Side-chain swaps in a minibinder against a DUF2200 domain-containing protein

An arginine near the N-terminus is the most distinctive residue of this site: in the starting model, acidic, aromatic and backbone groups of the binder all gather around it. The target is a DUF2200 domain-containing protein from Bacilli, possibly just one domain of it, and the binder has 86 residues. Every structure and effect here is a prediction, with no binding measurement behind it.

Target sequence: MSTHRIYDMTFKSIYNAYVNKVTRKDCSTEELDEILRWMGSYTEEDFQNVLNNEEMTMREFFENNDHLNPSRLEVTGTICGVKIAELEDPLMKDIRIMDKIVDELARGKAIEKIKR

Starting binder: GPSARVRRLIRLQDALLAEQDAKKFIRLFKQIYAVVNAIADEGDEEEIAQAKRAVRRARRRGLKDQDENYALLAIAGGLAIDDDDQ

A model of the two together, with the target as the first chain:
């Protein structure tokens, strides 16, 4: 099992950073929530429950979800110099997939294109 | 010269790039992110530009370490820096 300091960061802290990133690019939190719900196969209610759990780690967010959307694996390309397709650790790959779709939203990609 | 907040940002990023303990790394991330948000919300164009340069420099230093790379990407988002650094 790979150990990375970022796996112990809380999902809520990363979500709050994503909110800032997308709203500073004139995107809405509703748009952010939509792509994150797509990635995790969440209902609105279940995603809200996730956001209310301020202790959930990044590892828990991904590894406790048995229903991650399989289409998320079609997200490829590069994020911050990291080529997603080359990542072997499933947790790191999912974290970078999440980074990538948030970056696509912030850069103005149409949601229907983000949601593979 | 850079503002006091930008100098603090630089010092905190230097510490982050050297930190191997997960709890201390996360505390540094939160401190850096708070400074970045304050600059983004309150800073003039010059202070924001200084902060952007500081963050870009730290990102180049942390590019090969996955944790540093990830944390600094999130920090850059707070200043609306695009992920088009090559």
């Amino acid at each position: 099992m790979s150990t990375h300091r970022i796996y112990d960061m809380t999902f809520k802290s990363i979500y709050n950073a994503y909110v800032n990133k997308v709203t500073r690019k004139d995107c809405s939190t509703e748009e952010l929530d939509e792509i994150l719900r797509w990635m995790g196969s969440y209902t609105e209610e279940d995603f809200q429950n996730v956001l209310n759990n301020e202790e959930m780690t990044m590892r828990e967010f991904f590894e406790n979800n048995d229903h991650l959307n399989p289409s998320r694996l079609e997200v490829t390309g590069t994020i911050c110099g990291v080529k997603i397709a080359e990542l072997e650790d499933p947790l790191m790959k999912d974290i970078r997939i999440m980074d990538k779709i948030v970056d696509e939203l912030a850069r103005g990609k149409a949601i229907e294109k983000i949601k593979r | 010269g850079p503002s006091a907040r930008v100098r603090r940002l630089i010092r905190l990023q230097d510490a982050l790039l050297a930190e191997q303990d997960a709890k201390k790394f996360i505390r540094l991330f939160k401190q850096i992110y708070a400074v970045v948000n304050a600059i983004a919300d309150e800073g003039d164009e010059e202070e924001i530009a200084q902060a952007k340069r500081a963050v870009r420099r730290a990102r180049r230093r942390g590019l090969k370490d996955q944790d540093e790379n990830y944390a600094l990407l999130a920090i850059a988002g707070g200043l609306a820096i695009d992920d088009d650094d090559q």

Each variant is compared with the parent sequence, meaning the best design up to that point. All swaps are in the binder.

1. Q66D. Gln66, in binder helix 4, rests against target His4 and Met92 and hydrogen-bonds to Arg96. The swap is predicted to impair binding severely. No reliable bound arrangement emerges. Aspartate might seem a good partner for arginine, but it is shorter and probably puts a charge too near the nonpolar Met92.

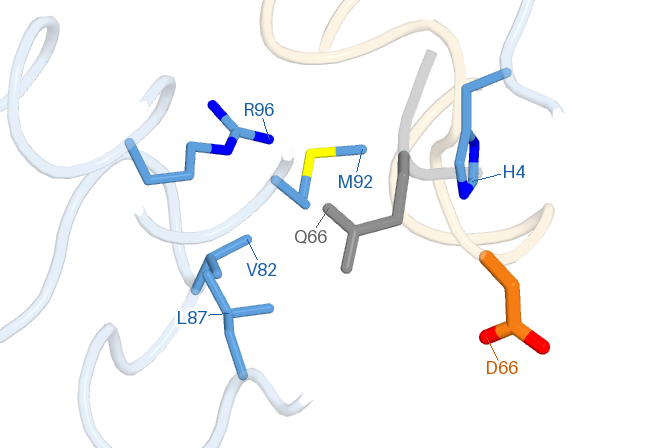
Q66D overlaid on the parent pose, with the old side chain gray, the new one orange, and target His4, Val82, Leu87, Met92 and Arg96 blue. Only one of the repeated predictions is pictured each time, with dashes for its possible hydrogen bonds; the description keeps to bonds found in a majority of the models.

2. Q66M. Methionine replaces the same glutamine beside target His4, Met92 and Arg96. Predicted binding is greatly impaired. Met66 touches target Val82, Met92 and Arg96, but neither it nor binder Asn69 now hydrogen-bonds to Arg96. Despite some gains elsewhere, nonpolar contact seems a poor substitute for the amide.

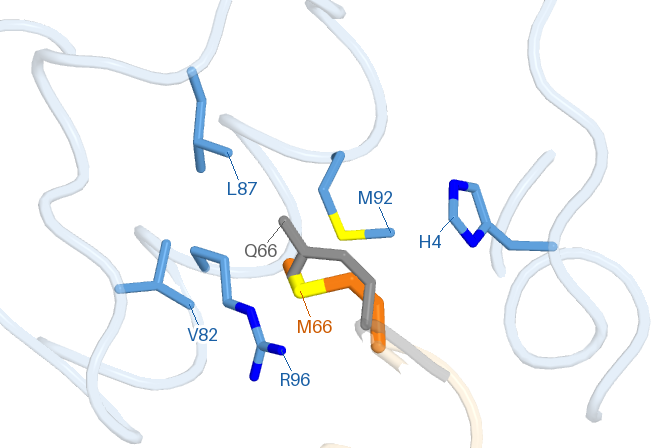
Q66M among target His4, Val82, Leu87, Met92 and Arg96.

3. Y70F. Tyr70 of helix 4 nestles among target Ile6, Ile14, Ile95, Arg96 and Asp99. Removing its hydroxyl is predicted to impair binding sharply. The variant cannot be placed with confidence, so it is only an inference that the polar part of this pocket needs the hydroxyl.

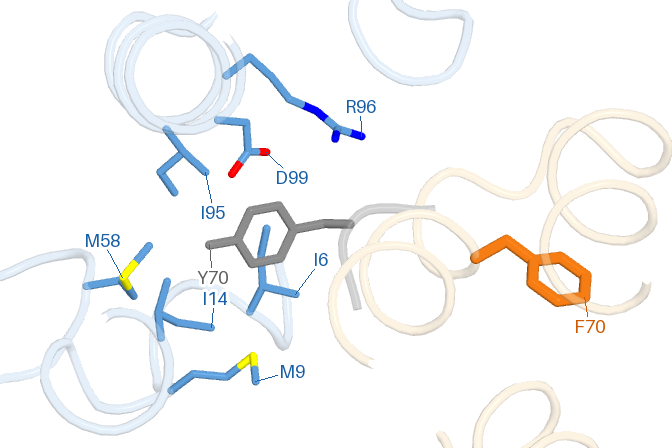
Y70F overlaid on the parent pose, with target Ile6, Ile14, Ile95, Arg96 and Asp99.

4. D41A. Asp41, in helix 2, forms a salt bridge with target Arg24. Alanine is predicted to impair binding. It makes no lasting contact, and binder Asn37 also loses its hydrogen bond to Arg24, so the cost probably comes from leaving that arginine short of partners.

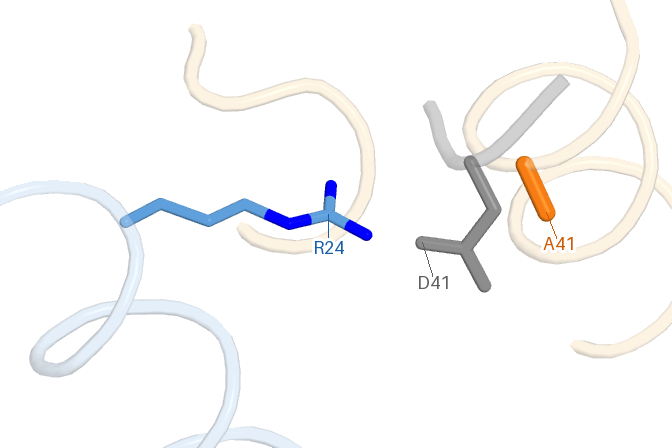
D41A beside target Arg24.

5. Y70W. A larger ring replaces the tyrosine that lies between the target isoleucines, Arg96 and Asp99. Modelled binding is impaired, though less than with phenylalanine. Trp70 touches target Ile6, Met9 and Ile14 but leaves Ile95, Arg96 and Asp99, and binder Asp67 loses its hydrogen bond to target His4. An aromatic ring alone is apparently not enough.

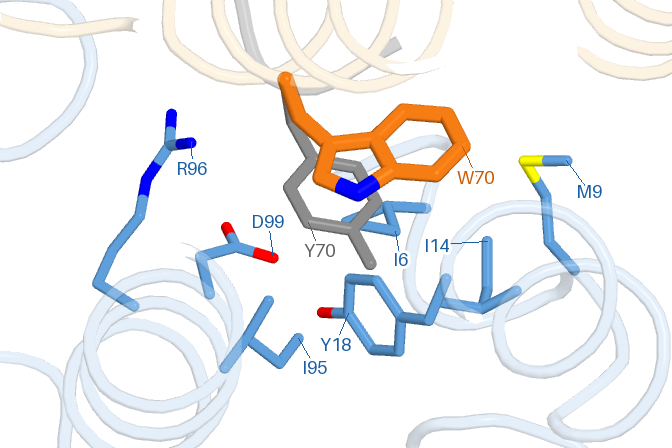
Y70W with target Ile6, Met9, Ile14, Tyr18, Ile95, Arg96 and Asp99.

6. D67A. Asp67 of helix 4 hydrogen-bonds to target His4 and the backbone of Arg5 and Ile6, and pairs with the charge of Arg5. The prediction is heavily impaired binding, with no dependable model of the complex. A short carboxylate suits the exposed backbone amides at the start of a helix, and a methyl group presumably cannot stand in for it.

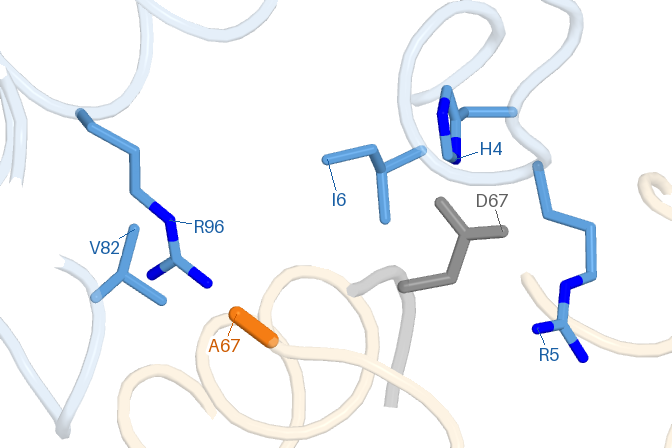
D67A overlaid on the parent pose, near target His4, Arg5 and Ile6.

7. G78E. Gly78, in helix 4, hydrogen-bonds through its backbone to target Arg24. Glutamate is predicted to impair binding badly. The binder finds no convincing placement. Although the charge complements arginine, there may be no room for a side chain here.

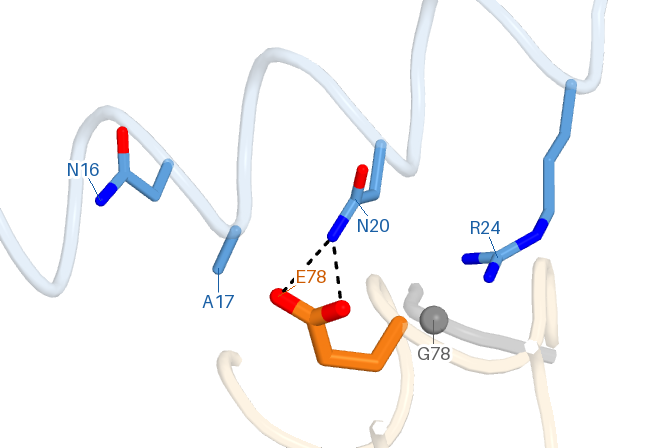
G78E with target Asn16, Ala17, Asn20 and Arg24.

8. D67Y. Tyrosine takes the place of the aspartate that holds target His4, Arg5 and Ile6. Computed binding is greatly impaired. The binder shifts, and Tyr67 lies against target His4, Leu87 and Met92, while binder Ala22, Ile26 and Asn69 each lose contact they had before. As with alanine, the likely cause is the missing carboxylate network.

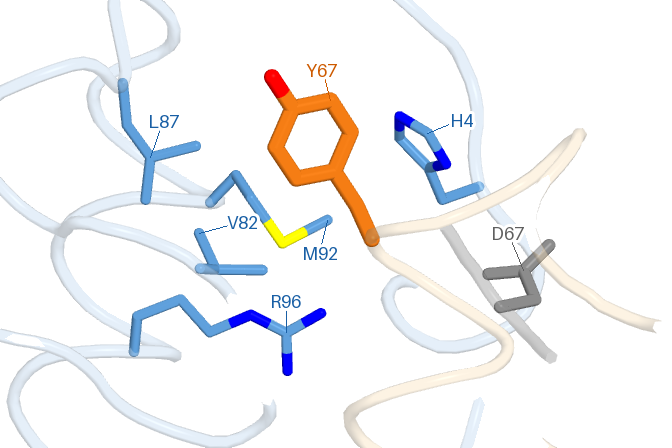
D67Y with the parent overlaid on the variant's pose, near target His4, Leu87 and Met92.

9. R59Y. Arg59, in helix 3, only grazes target Cys80. The swap is predicted to impair binding severely, and no trustworthy pose results. So slight a contact does not explain the outcome.

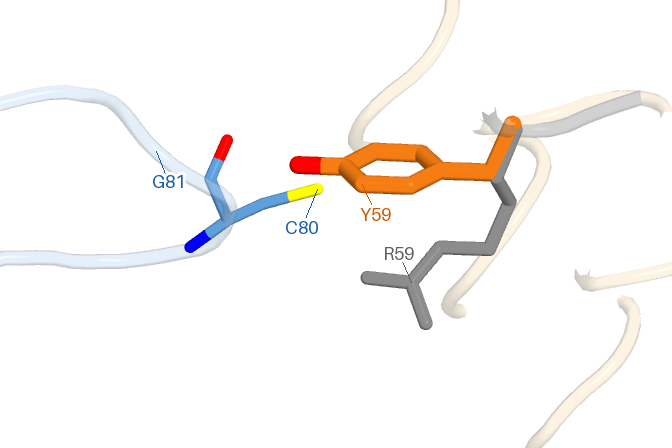
R59Y overlaid on the parent pose, beside target Cys80 and Gly81.

10. Q66Y. An aromatic ring replaces the glutamine that meets target His4, Met92 and Arg96. Binding is expected to be strongly impaired. The placement is too uncertain to read contacts from. With acidic, nonpolar and aromatic replacements all faring poorly, the position seems to favor glutamine's size and neutral polarity together.

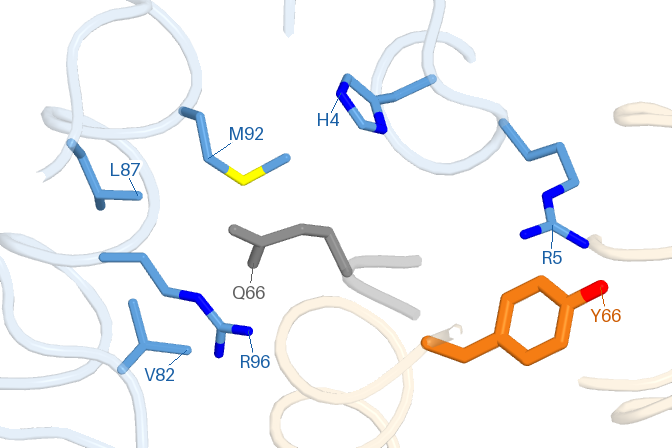
Q66Y overlaid on the parent pose, with target His4, Arg5, Met92 and Arg96.

11. L73N. Leu73 of helix 4 leans on target Ile79, Cys80 and Asp99. Asparagine is predicted to improve binding, and it enters the parent sequence. Asn73 touches only Cys80, while binder Asn37 loses its bond to target Arg24 and binder Asn69 its packing against Cys80. These losses do not explain the gain, though a small polar group may be more comfortable than leucine near the charged Asp99.

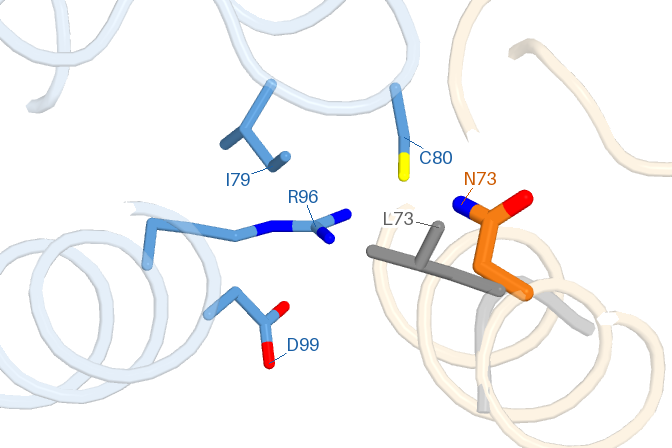
L73N with target Ile79, Cys80, Arg96 and Asp99.

12. G78W. The largest side chain replaces the glycine whose backbone meets target Arg24. Against the new parent, predicted binding is sharply impaired. Trp78 reaches target Ala17, but polar links are lost from binder Tyr33, Asp67 and Asp83 to target Asn20, Ile6 and Lys21, respectively. Together with the glutamate variant, this suggests that bulk disturbs a close approach.

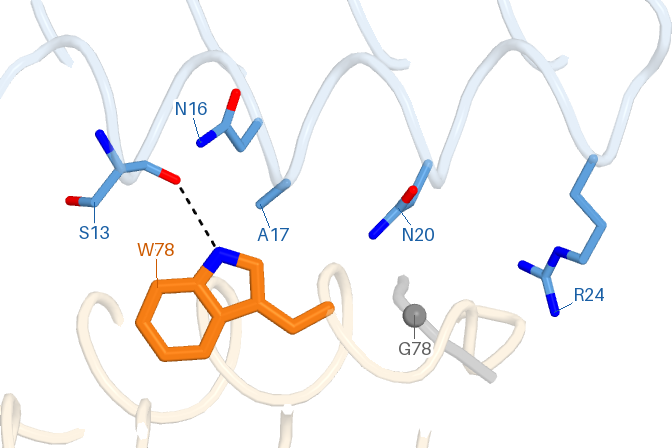
G78W with target Ser13, Asn16, Ala17, Asn20 and Arg24.

13. F25Y. Phe25, in helix 2, lies against target Arg5. The added hydroxyl is predicted to impair binding greatly. Tyr25 still touches Arg5, but binder Ala22 no longer does. The hydroxyl may crowd this corner, although the contact changes are small for so large an effect.

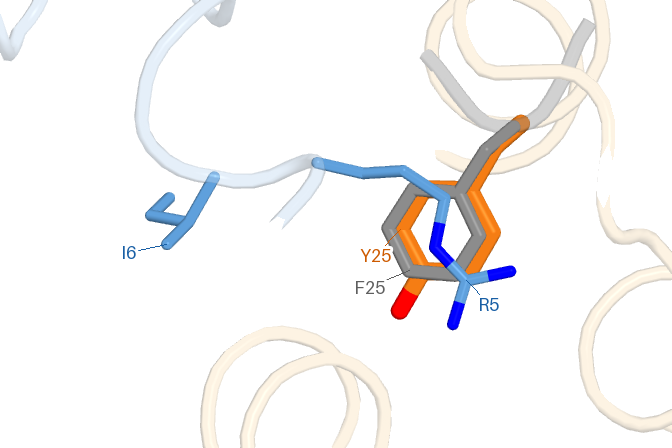
F25Y beside target Arg5 and Ile6.

14. N69M. Asn69 of helix 4 hydrogen-bonds to target Arg96 and the backbone of Cys80. Methionine leaves modelled binding badly impaired. It holds no stable contact, and binder Asp67 and Tyr70 lose interactions with target Ile6 and Arg96, respectively. New bonds from Tyr70 to target Tyr18 and Asp99 do not compensate, suggesting that the amide's bridge between a target loop and helix matters.

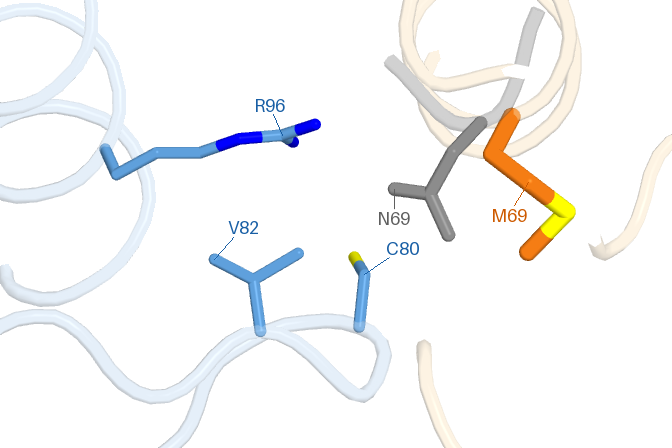
N69M with target Cys80, Val82 and Arg96.

15. I26E. Ile26, in helix 2, sits against target Asp8 and Met9. Predicted binding improves, and Glu26 joins Asn73 in the parent sequence. The glutamate keeps contact with Met9 and hydrogen-bonds to target Ser13 and to the side chain and backbone of Thr10. Binder Ala22, Phe29 and Lys30 also gain contacts. The carboxylate probably satisfies donors that isoleucine cannot use.

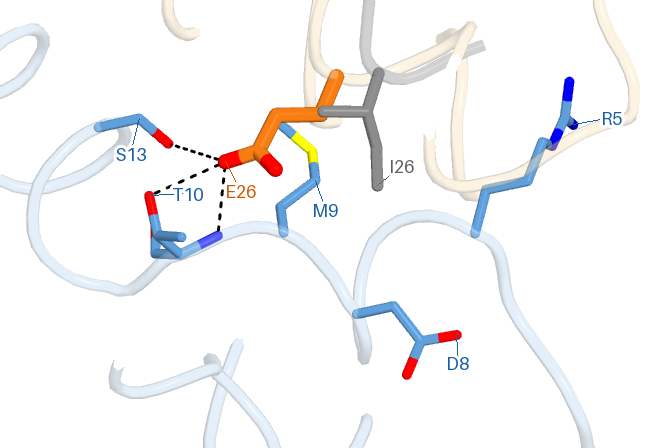
I26E with target Arg5, Asp8, Met9, Thr10 and Ser13.

16. Y33R. In the current parent, Tyr33 of helix 2 covers target Asn16, Ala17 and Asn20, hydrogen-bonding to Asn20 and the Asn16 backbone. Arginine is predicted to improve binding and is carried forward. It gives up Asn20, stays against Asn16 and Ala17, and bonds to the backbone of target Ser13. Its flexible chain may follow the target helix better than a rigid ring.

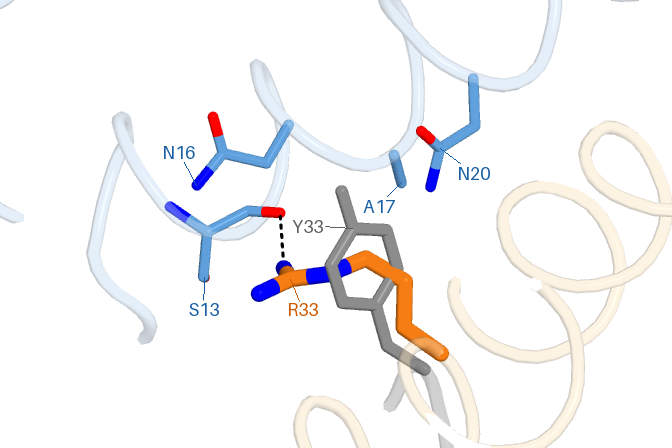
Y33R with target Ser13, Asn16, Ala17 and Asn20.

17. E68Q. Glu68 of helix 4 forms a salt bridge with target Arg5 in this parent. Predicted binding is essentially unchanged, and the parent sequence stays. Gln68 only brushes Arg5. The bridge may be dispensable because binder Asp65 and Asp67 already pair with that arginine.

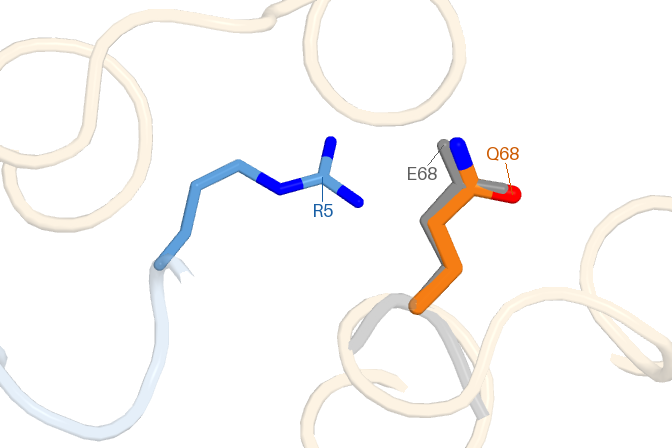
E68Q beside target Arg5.

The best design overall is I26E+Y33R+L73N. It is predicted to bind far better than the start, and its interface is modelled with confidence.

Final binder: GPSARVRRLIRLQDALLAEQDAKKFERLFKQIRAVVNAIADEGDEEEIAQAKRAVRRARRRGLKDQDENYALNAIAGGLAIDDDDQ

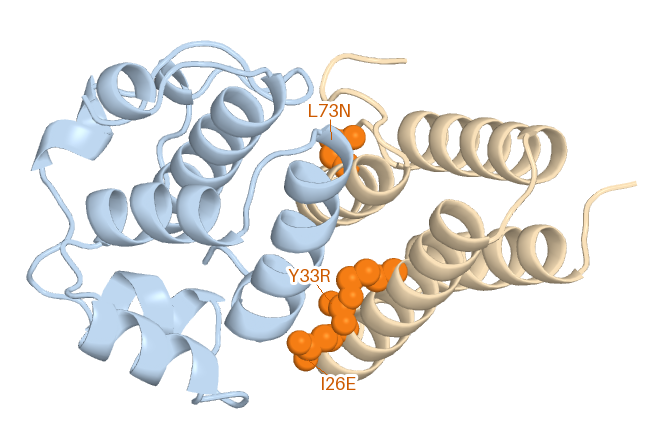
The final complex, with the target pale blue, the binder pale orange and the side chains of I26E+Y33R+L73N as orange spheres.

For this target, the predictions favor a closely matched set of side chains on binder helix 4. Asp67 meets target His4 and Arg5, and Asn69 bridges target Cys80 and Arg96. Tyr70 fills the isoleucine-lined pocket and, in the final model, hydrogen-bonds to target Tyr18. Glutamine is preferred at 66, even though its bond to target Arg96 is absent from that model, and asparagine is preferred to leucine at 73.

On helix 2, they favor phenylalanine at 25 against target Arg5, a carboxylate at 26 for Thr10 and Ser13, arginine at 33 along Asn16 and Ala17, and an acid at 41 for Arg24. The charge at binder position 68 appears optional. The predictions argue against large side chains at 78, tyrosine at 25 or 59, other aromatic rings at 70, and trading the polar groups at 66, 67 or 69 for nonpolar bulk.